# Fitting a nanobody to a Microviridae nonstructural protein

How do you cover a surface that mixes greasy side chains with polar groups and exposed backbone? Burying hydrocarbon pays, but any polar atom stripped of water needs a new partner. That is the problem on this nonstructural protein from Microviridae sp., whose sequence here may be just one domain.

Target: MKTILCSIFDIKSGVYTAPSAFMNDATAIRSATILRADPASPMYAHPEDYVLYKIGEFENTDCSITMETPPIPLGKFIEFKVPAAPTAVDPKNENDPRLEEAKS

Starting nanobody (VHH): QVQLVESGGGLVQAGGSLRLSCAASGSTFSIYSMGWYRQAPGKQRDFLAVIWDDGGTHYADSVKGRFTISRDNAKNTAYLQMNSLKVEDTAVYYCAARLDPFSVEKYWGQGTQVTVSS

In silico complex, binder last:
Amino acid sequence: MKTILCSIFDIKSGVYTAPSAFMNDATAIRSATILRADPASPMYAHPEDYVLYKIGEFENTDCSITMETPPIPLGKFIEFKVPAAPTAVDPKNENDPRLEEAKS
Amino acid sequence: QVQLVESGGGLVQAGGSLRLSCAASGSTFSIYSMGWYRQAPGKQRDFLAVIWDDGGTHYADSVKGRFTISRDNAKNTAYLQMNSLKVEDTAVYYCAARLDPFSVEKYWGQGTQVTVSS
Repeated sequence: MKTILCSIFDIKSGVYTAPSAFMNDATAIRSATILRADPASPMYAHPEDYVLYKIGEFENTDCSITMETPPIPLGKFIEFKVPAAPTAVDPKNENDPRLEEAKS
Repeated sequence: QVQLVESGGGLVQAGGSLRLSCAASGSTFSIYSMGWYRQAPGKQRDFLAVIWDDGGTHYADSVKGRFTISRDNAKNTAYLQMNSLKVEDTAVYYCAARLDPFSVEKYWGQGTQVTVSS
């Protein structure tokens, strides 16, 4: 199975985060949208300073990485839609601090 | 895995101050972002403040100017200084640690009760 590898570039510091794997571009963008909406995230406070990049692909059957050269910008964090105020967490999210028990 | 223990909660009169501590163990503290949250009965857990591994901070509007987050990496401890406390600040206060910016997973402490009386 192939996953894509993404990193966040901080325009102000000039550095990339360690990469993370996603199923596809849409799941990476969904995760970025969650980060944009999370007040603990620097992408919430300063969305204009961060860019999501696709930097390659990972194949889990042979542990191969194919680099994307140059990296492809998937979007600036300022461009990702912020959901409306967080929906009420049912008692199990989050992964939630939900969670005496289940994550969510 | 990091384990977190909050302390410093208690009963305080409105206008008073408290300092909460969050002691971390079981992992390298300096690489985590540390946050403070609170939950009043019947409410969602609300974000209050974060201090990132580089020392940058962000505050919720409801506490900006009254609360100050800090960290002491040598003591593996994060702090929340709470000044000018109001009755509406009454809640269980939780610290959280997060490592991976793409992960929404946080490691949580057990919480400490803060009660502000008028």

Numbering runs sequentially along each chain, with no antibody scheme. Every structure here is computed, and every gain, loss or tie is an estimate rather than a measurement. Each design makes one swap in the running best, initially the starting nanobody, which has no reliably modelled placement on the target.

## Design 1: Asp53Ser

Asp53Ser in the binder's CDR2 is likely on par with the running best. The swap trades a negative charge for a small hydroxyl, but Ser53 finds no lasting contact with the target. Asp53 stays.

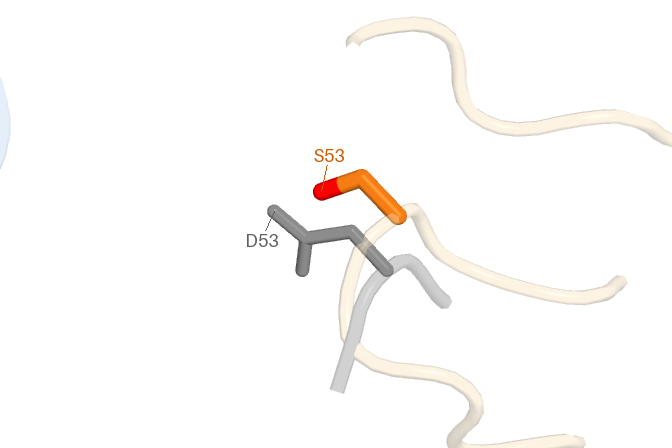
Asp53Ser, with no target residue near enough to draw; close-ups show the old side chain in gray, the new in orange and target residues in blue. Only one of the repeated predictions is pictured each time, with dashes for its possible hydrogen bonds; the text follows the consensus of the predictions, so the two can differ.

## Design 2: Phe102Asp

When you put Phe102Asp into CDR3, predicted affinity for the target falls. Neither version docks convincingly, so contacts can't explain the drop. Chemically, a ring that is easy to bury becomes a carboxylate that prefers water. Phe102 stays.

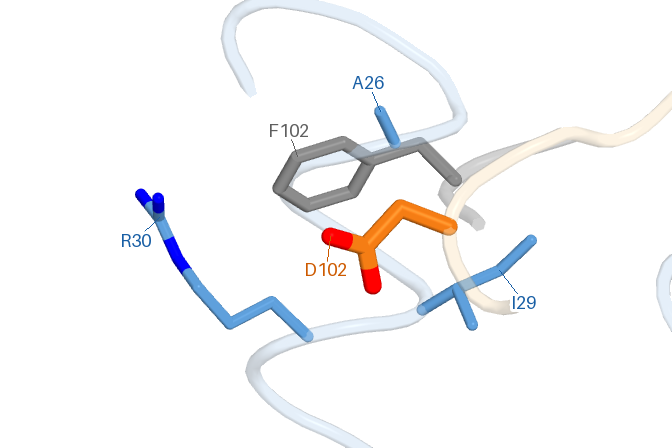
Phe102Asp with target Ala26, Ile29 and Arg30, the old binder laid onto the new pose.

## Design 3: Lys106Arg

With Lys106Arg in CDR3, the modelled interaction is undermined. The positive charge survives, spread over a broader, flatter group. Placement is uncertain before and after, so the cause is unclear, and Lys106 is kept.

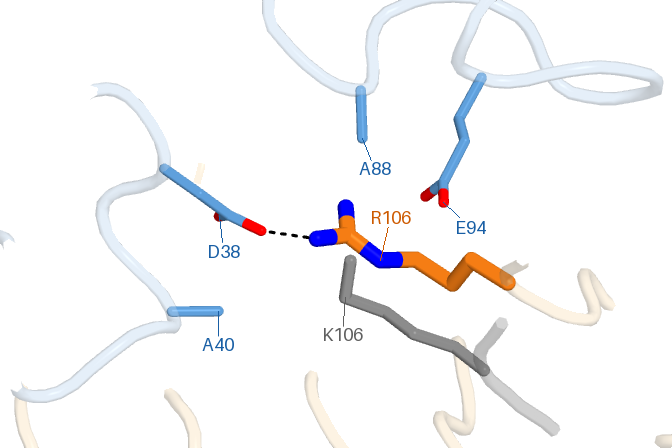
Lys106Arg with target Asp38, Ala40, Ala88 and Glu94.

## Design 4: Asp100Tyr

The Asp100Tyr variant is predicted to bind about equally, probably. A large aromatic replaces a short acid in CDR3, yet the nanobody still has no settled position on the target. The running best is unchanged.

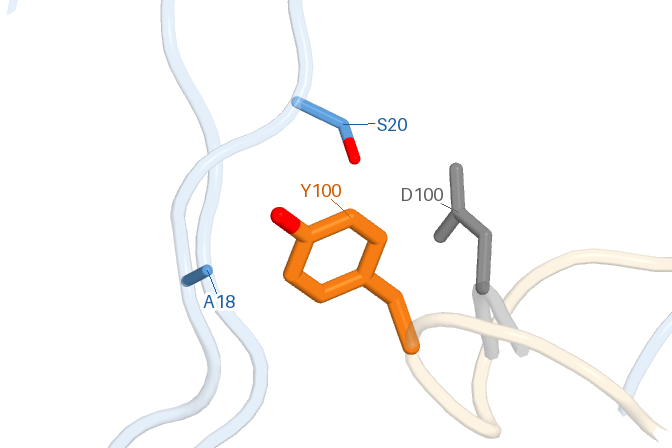
Asp100Tyr with target Ala18 and Ser20.

## Design 5: Asp100Ser

Versus the running best, Asp100Ser is expected to bind equally well. Where the parent has no dependable pose, Ser100 hydrogen-bonds to Ser20 on a target strand. A hydrogen bond may only repay the water it displaces, which could explain the tie. Asp100 remains.

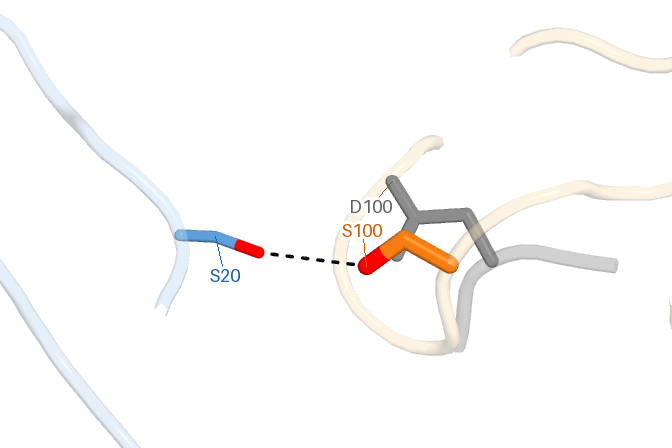
Asp100Ser with target Ser20.

## Design 6: Arg98Trp

Arg98Trp in CDR3 likely gives a better binder than the running best, by prediction. The Arg98 version has no trustworthy placement, whereas Trp98 rests against Ala40 in a target loop. A broad, rigid indole plausibly covers that methyl group better than a flexible, charged chain does. Trp98 is carried forward.

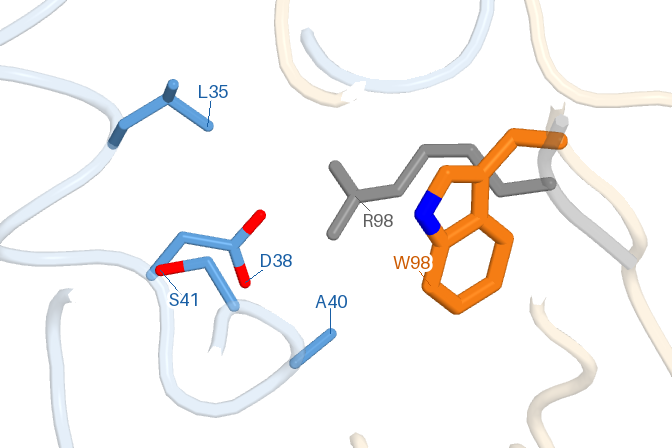
Arg98Trp with target Leu35, Asp38, Ala40 and Ser41.

## Design 7: Trp52Tyr

Put Trp52Tyr into CDR2, and computed affinity falls. Trp52 lies against target Ala40, Ser41 and Pro42 and hydrogen-bonds to the Ala40 backbone. With Tyr52, the pose becomes uncertain. Tyrosine is also an aromatic donor, but its ring is smaller and its hydroxyl sits elsewhere, so it may not manage both jobs. Trp52 stays.

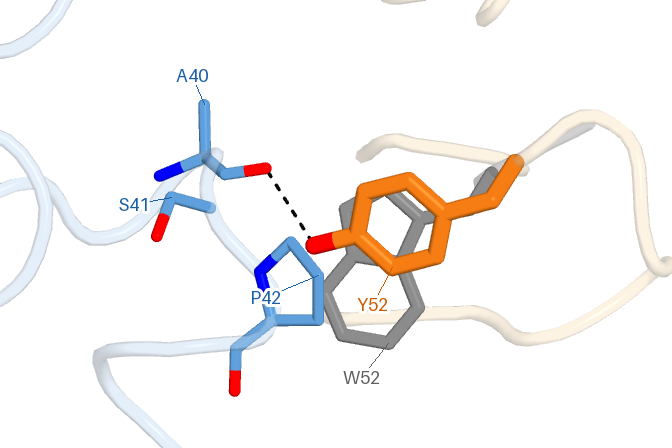
Trp52Tyr with target Ala40, Ser41 and Pro42.

## Design 8: Phe102Ser

Phe102Ser undermines the predicted interaction. In the running best, Phe102 nestles among target Ile8, Ser20, Phe22 and Leu52 from the strands and Ser31, Ala32 and Leu35 from a helix. Ser102 leaves no convincing pose, presumably because a small polar side chain can't fill this mostly hydrophobic pocket. Phe102 is retained.

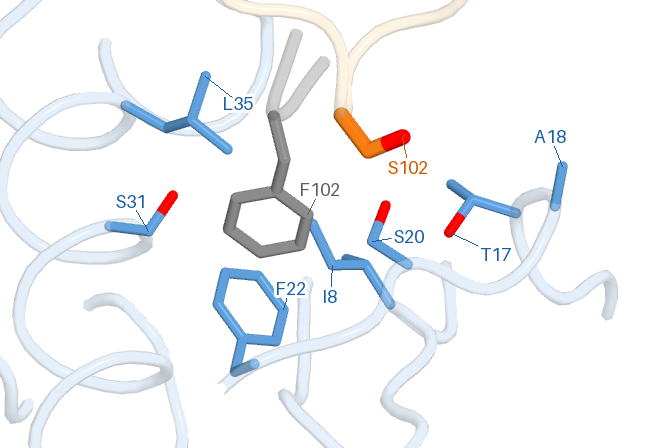
Phe102Ser with target residues including Ile8, Ser20, Phe22, Ser31 and Leu35.

## Design 9: Trp52His

The Trp52His variant probably binds worse, according to the prediction. Histidine offers a ring NH, as tryptophan does, but the well-defined pose on target Ala40, Ser41 and Pro42 is lost. Together with the tyrosine result, this suggests that the size and shape of the whole indole matter. Trp52 stays again.

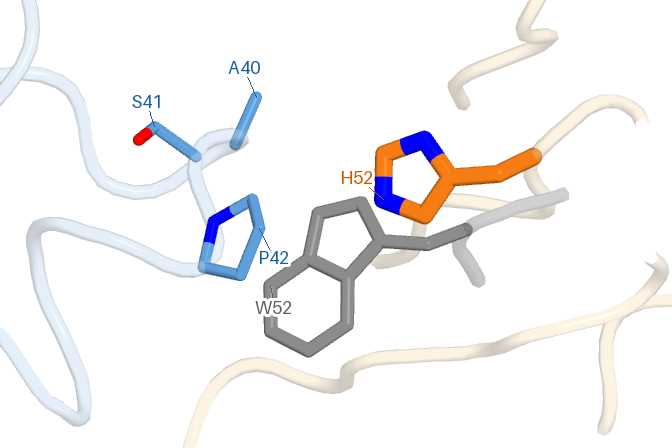
Trp52His with target Ala40, Ser41 and Pro42.

## Design 10: Val104Thr

Against the running best, Val104Thr in CDR3 is predicted to bind about as well. Val104 only grazes target Asn93, and the similarly shaped Thr104 holds no consistent contact as the pose shifts. There seems little to lose by turning this methyl into a hydroxyl. Val104 remains.

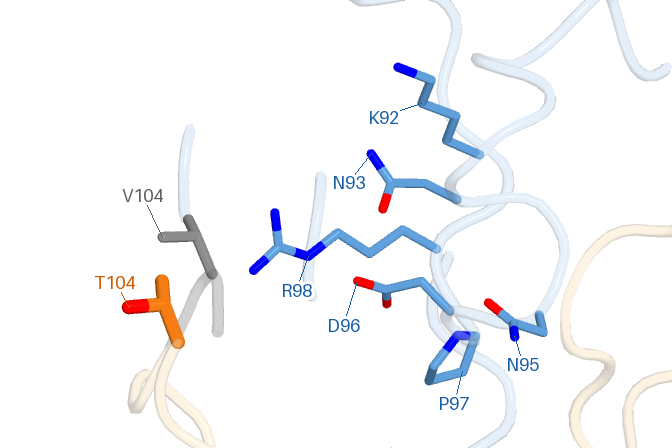
Val104Thr with target residues including Lys92, Asn93, Asn95 and Asp96.

## Design 11: Glu105Arg

Glu105Arg in CDR3 is computed to be roughly on par with the running best. The pose moves, but neither residue engages the target persistently, which may be why even a charge reversal makes little difference. Glu105 is kept.

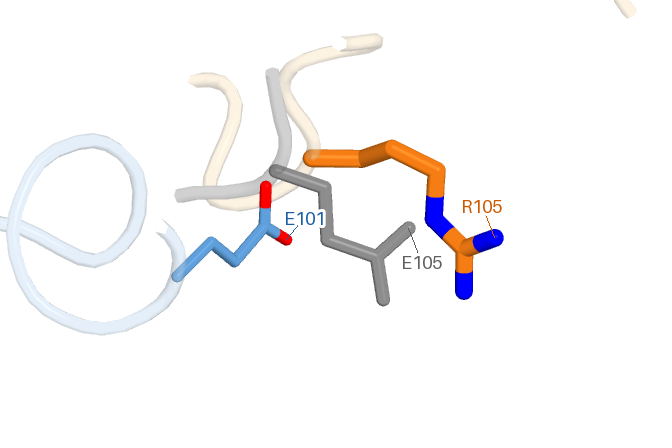
Glu105Arg with target Glu101, the old binder laid onto the new pose.

## Design 12: Val104Arg

When you put Val104Arg into the binder, predicted affinity rises. Valine's glancing touch on target Asn93 gives way to Arg104 lying against target Phe22. Arginine's length and flat cationic tip suit an aromatic partner that valine and threonine may be too short to reach. The pose also shifts and binder Pro101 leaves target Ile8, so the gain is a net effect. Arg104 is carried forward.

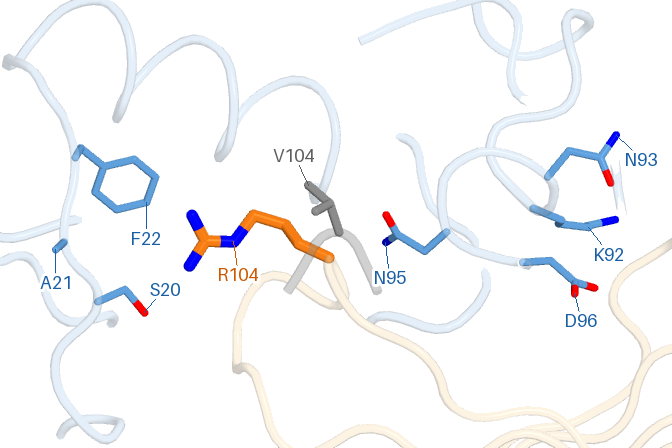
Val104Arg with target residues including Ser20, Ala21, Phe22 and Asn93.

## Design 13: Phe102Lys

Due to Phe102Lys, the modelled interaction is severely undermined. The ring's fit among target Ile8, Phe22, Leu35, Leu52 and their neighbours is gone, and no reliable pose replaces it. Lysine has plenty of hydrocarbon, but burying its charged tip there would probably be costly. Phe102 stays.

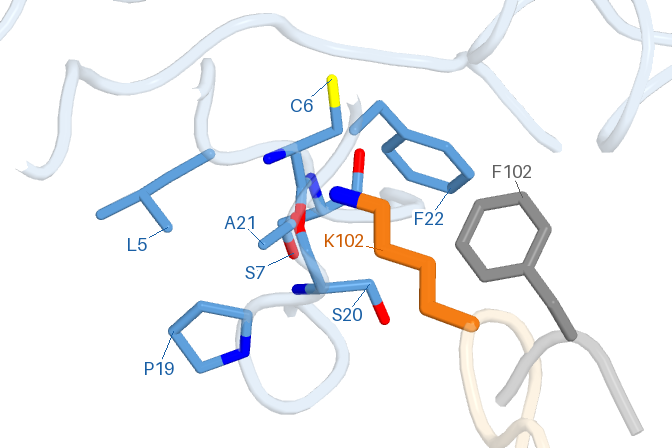
Phe102Lys with target residues including Pro19, Ser20, Ala21 and Phe22, the variant laid onto the earlier design's pose.

## Design 14: Pro101Leu

The Pro101Leu variant is predicted to bind worse, probably. In CDR3, Pro101 touches target Thr17, while Leu101 reaches both Thr17 and Ile8 in a shifted pose. The added contact doesn't account for a loss. One possibility is that proline's rigid backbone helps position the neighbouring Phe102. Pro101 is kept.

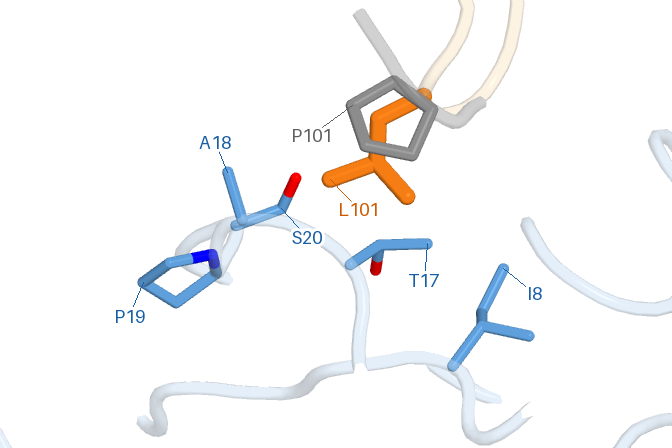
Pro101Leu with target residues including Ile8, Thr17 and Ser20.

## Design 15: Phe102Pro

Versus the running best, Phe102Pro is expected to bind far worse. Phe102 spans the pocket between the target's strands and helix, whereas Pro102 yields no dependable placement. Proline is nonpolar, but it is short and constrains the backbone, so simply avoiding charge appears insufficient. Phe102 remains.

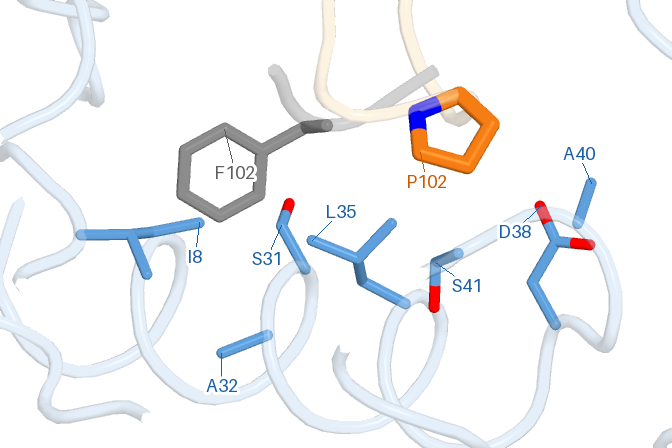
Phe102Pro with target residues including Ile8, Ser31, Ala32 and Leu35, the variant laid onto the earlier design's pose.

## Design 16: Ser103Gly

Ser103Gly in CDR3 likely makes a better binder than the running best, as modelled. Ser103 brushes target Leu35 and Asp38, while Gly103 just skims Leu35 in a shifted pose. No new contact explains the gain, though glycine may permit a backbone shape that serine disfavors. Gly103 is carried forward.

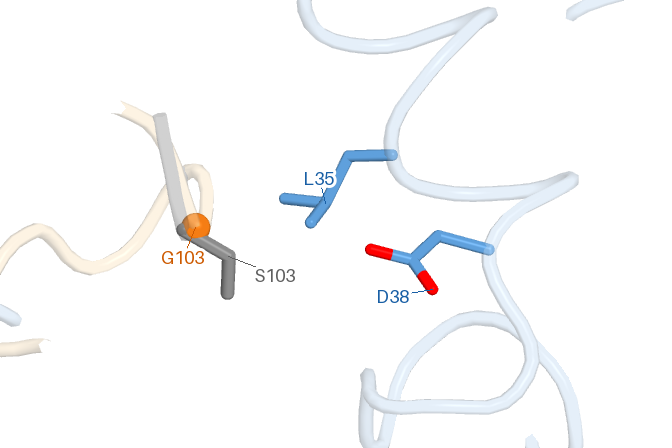
Ser103Gly with target Leu35 and Asp38.

## Design 17: His58Gln

Put His58Gln into CDR2, and predicted affinity rises. His58 leans on target Tyr44, whereas Gln58 hydrogen-bonds to the backbone of target Pro39 and Ser41. A flexible amide that both donates and accepts seems well suited to exposed loop backbone.

There are costs as the pose shifts: binder Trp52 stops packing against target Ala40, and binder Lys106 loses a salt bridge to target Asp38. Gln58 nonetheless joins the running best.

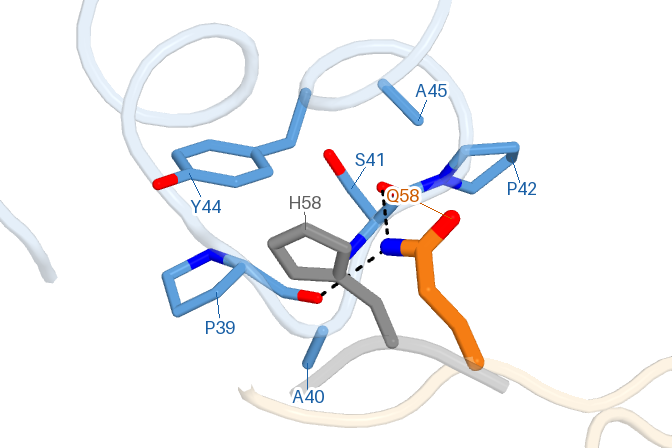
His58Gln with target residues including Pro39, Ser41 and Tyr44.

## Design 18: Gly103Asn

Due to Gly103Asn, the computed interaction is reinforced. Gly103 by now has no stable contact, while Asn103 sits against target Leu35 and hydrogen-bonds to target Asp38. Asparagine tolerates some backbone shapes typical of glycine and adds an amide donor, which could explain why both improve on serine. Binder Asp100 loses a hydrogen bond to target Ser20, but Asn103 is carried forward.

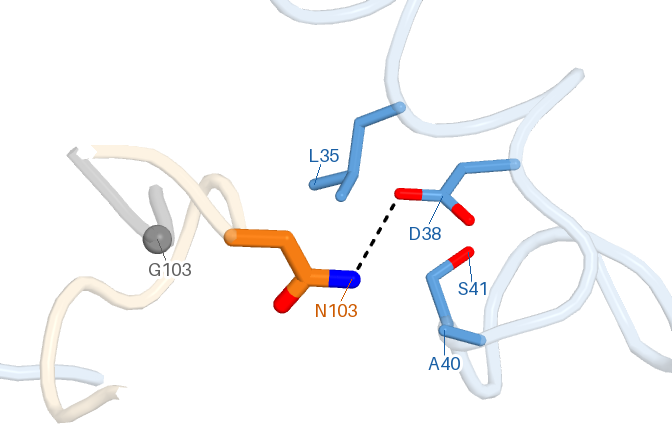
Gly103Asn with target Leu35, Asp38, Ala40 and Ser41.

## Design 19: Trp98Leu

The Trp98Leu variant probably binds far worse, by prediction. Trp98 covers target Ala40, and Leu98 keeps no regular contact with the target. With arginine also poorer here, the position seems to need a large, flat surface. The indole might support CDR3's shape too. Trp98 stays.

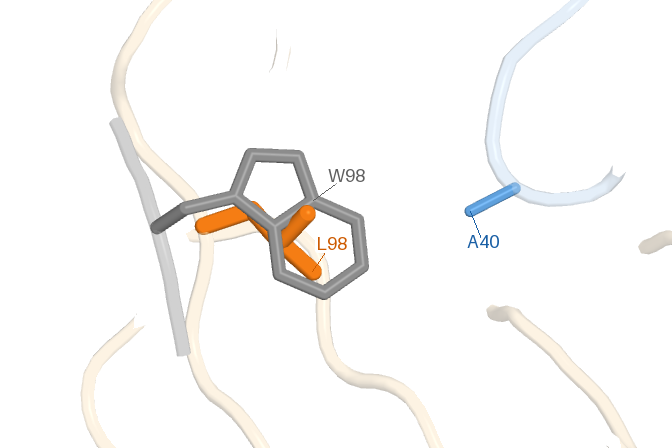
Trp98Leu with target Ala40.

## What this target wants

The best design overall is design 18, which carries His58Gln, Arg98Trp, Ser103Asn (by way of glycine) and Val104Arg. It is predicted to bind far better than the start, with a confidently modelled interface.

Final nanobody: QVQLVESGGGLVQAGGSLRLSCAASGSTFSIYSMGWYRQAPGKQRDFLAVIWDDGGTQYADSVKGRFTISRDNAKNTAYLQMNSLKVEDTAVYYCAAWLDPFNREKYWGQGTQVTVSS

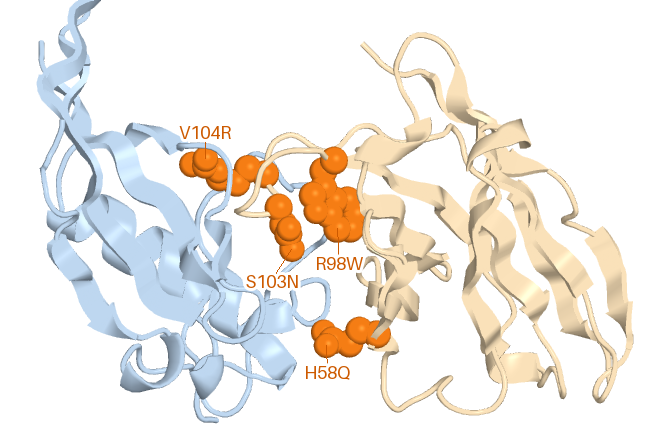
The final complex, with the target pale blue, the binder pale orange and side chains that differ from the start as orange spheres.

The predictions favor an aromatic anchor at binder position 102, where phenylalanine fills the pocket formed by target Ile8, Ser20, Phe22, Ser31, Ala32, Leu35 and Leu52. Around it, they favor a rigid Pro101 on target Thr17, the amide-bearing Asn103 at target Leu35 and Asp38, and a long Arg104 against target Phe22.

On the target's Pro39 to Pro42 loop, they favor large rings and partners for the backbone. Binder Trp98 covers Ala40, Trp52 hydrogen-bonds to the Ala40 backbone while resting on Ser41 and Pro42, and Gln58 bonds to the backbone of Pro39 and Ser41. Binder Val50 also contacts Ala40, and framework Phe47 meets Pro39 and Ala40, though neither was varied.

The predictions argue against charged, small polar or proline residues at binder position 102, smaller rings at 52, arginine or leucine at 98, and leucine at 101. Arginine at 106 also fares worse, though only tested before the pose settled, and the swaps tried at 53, 100 and 105 make little computed difference.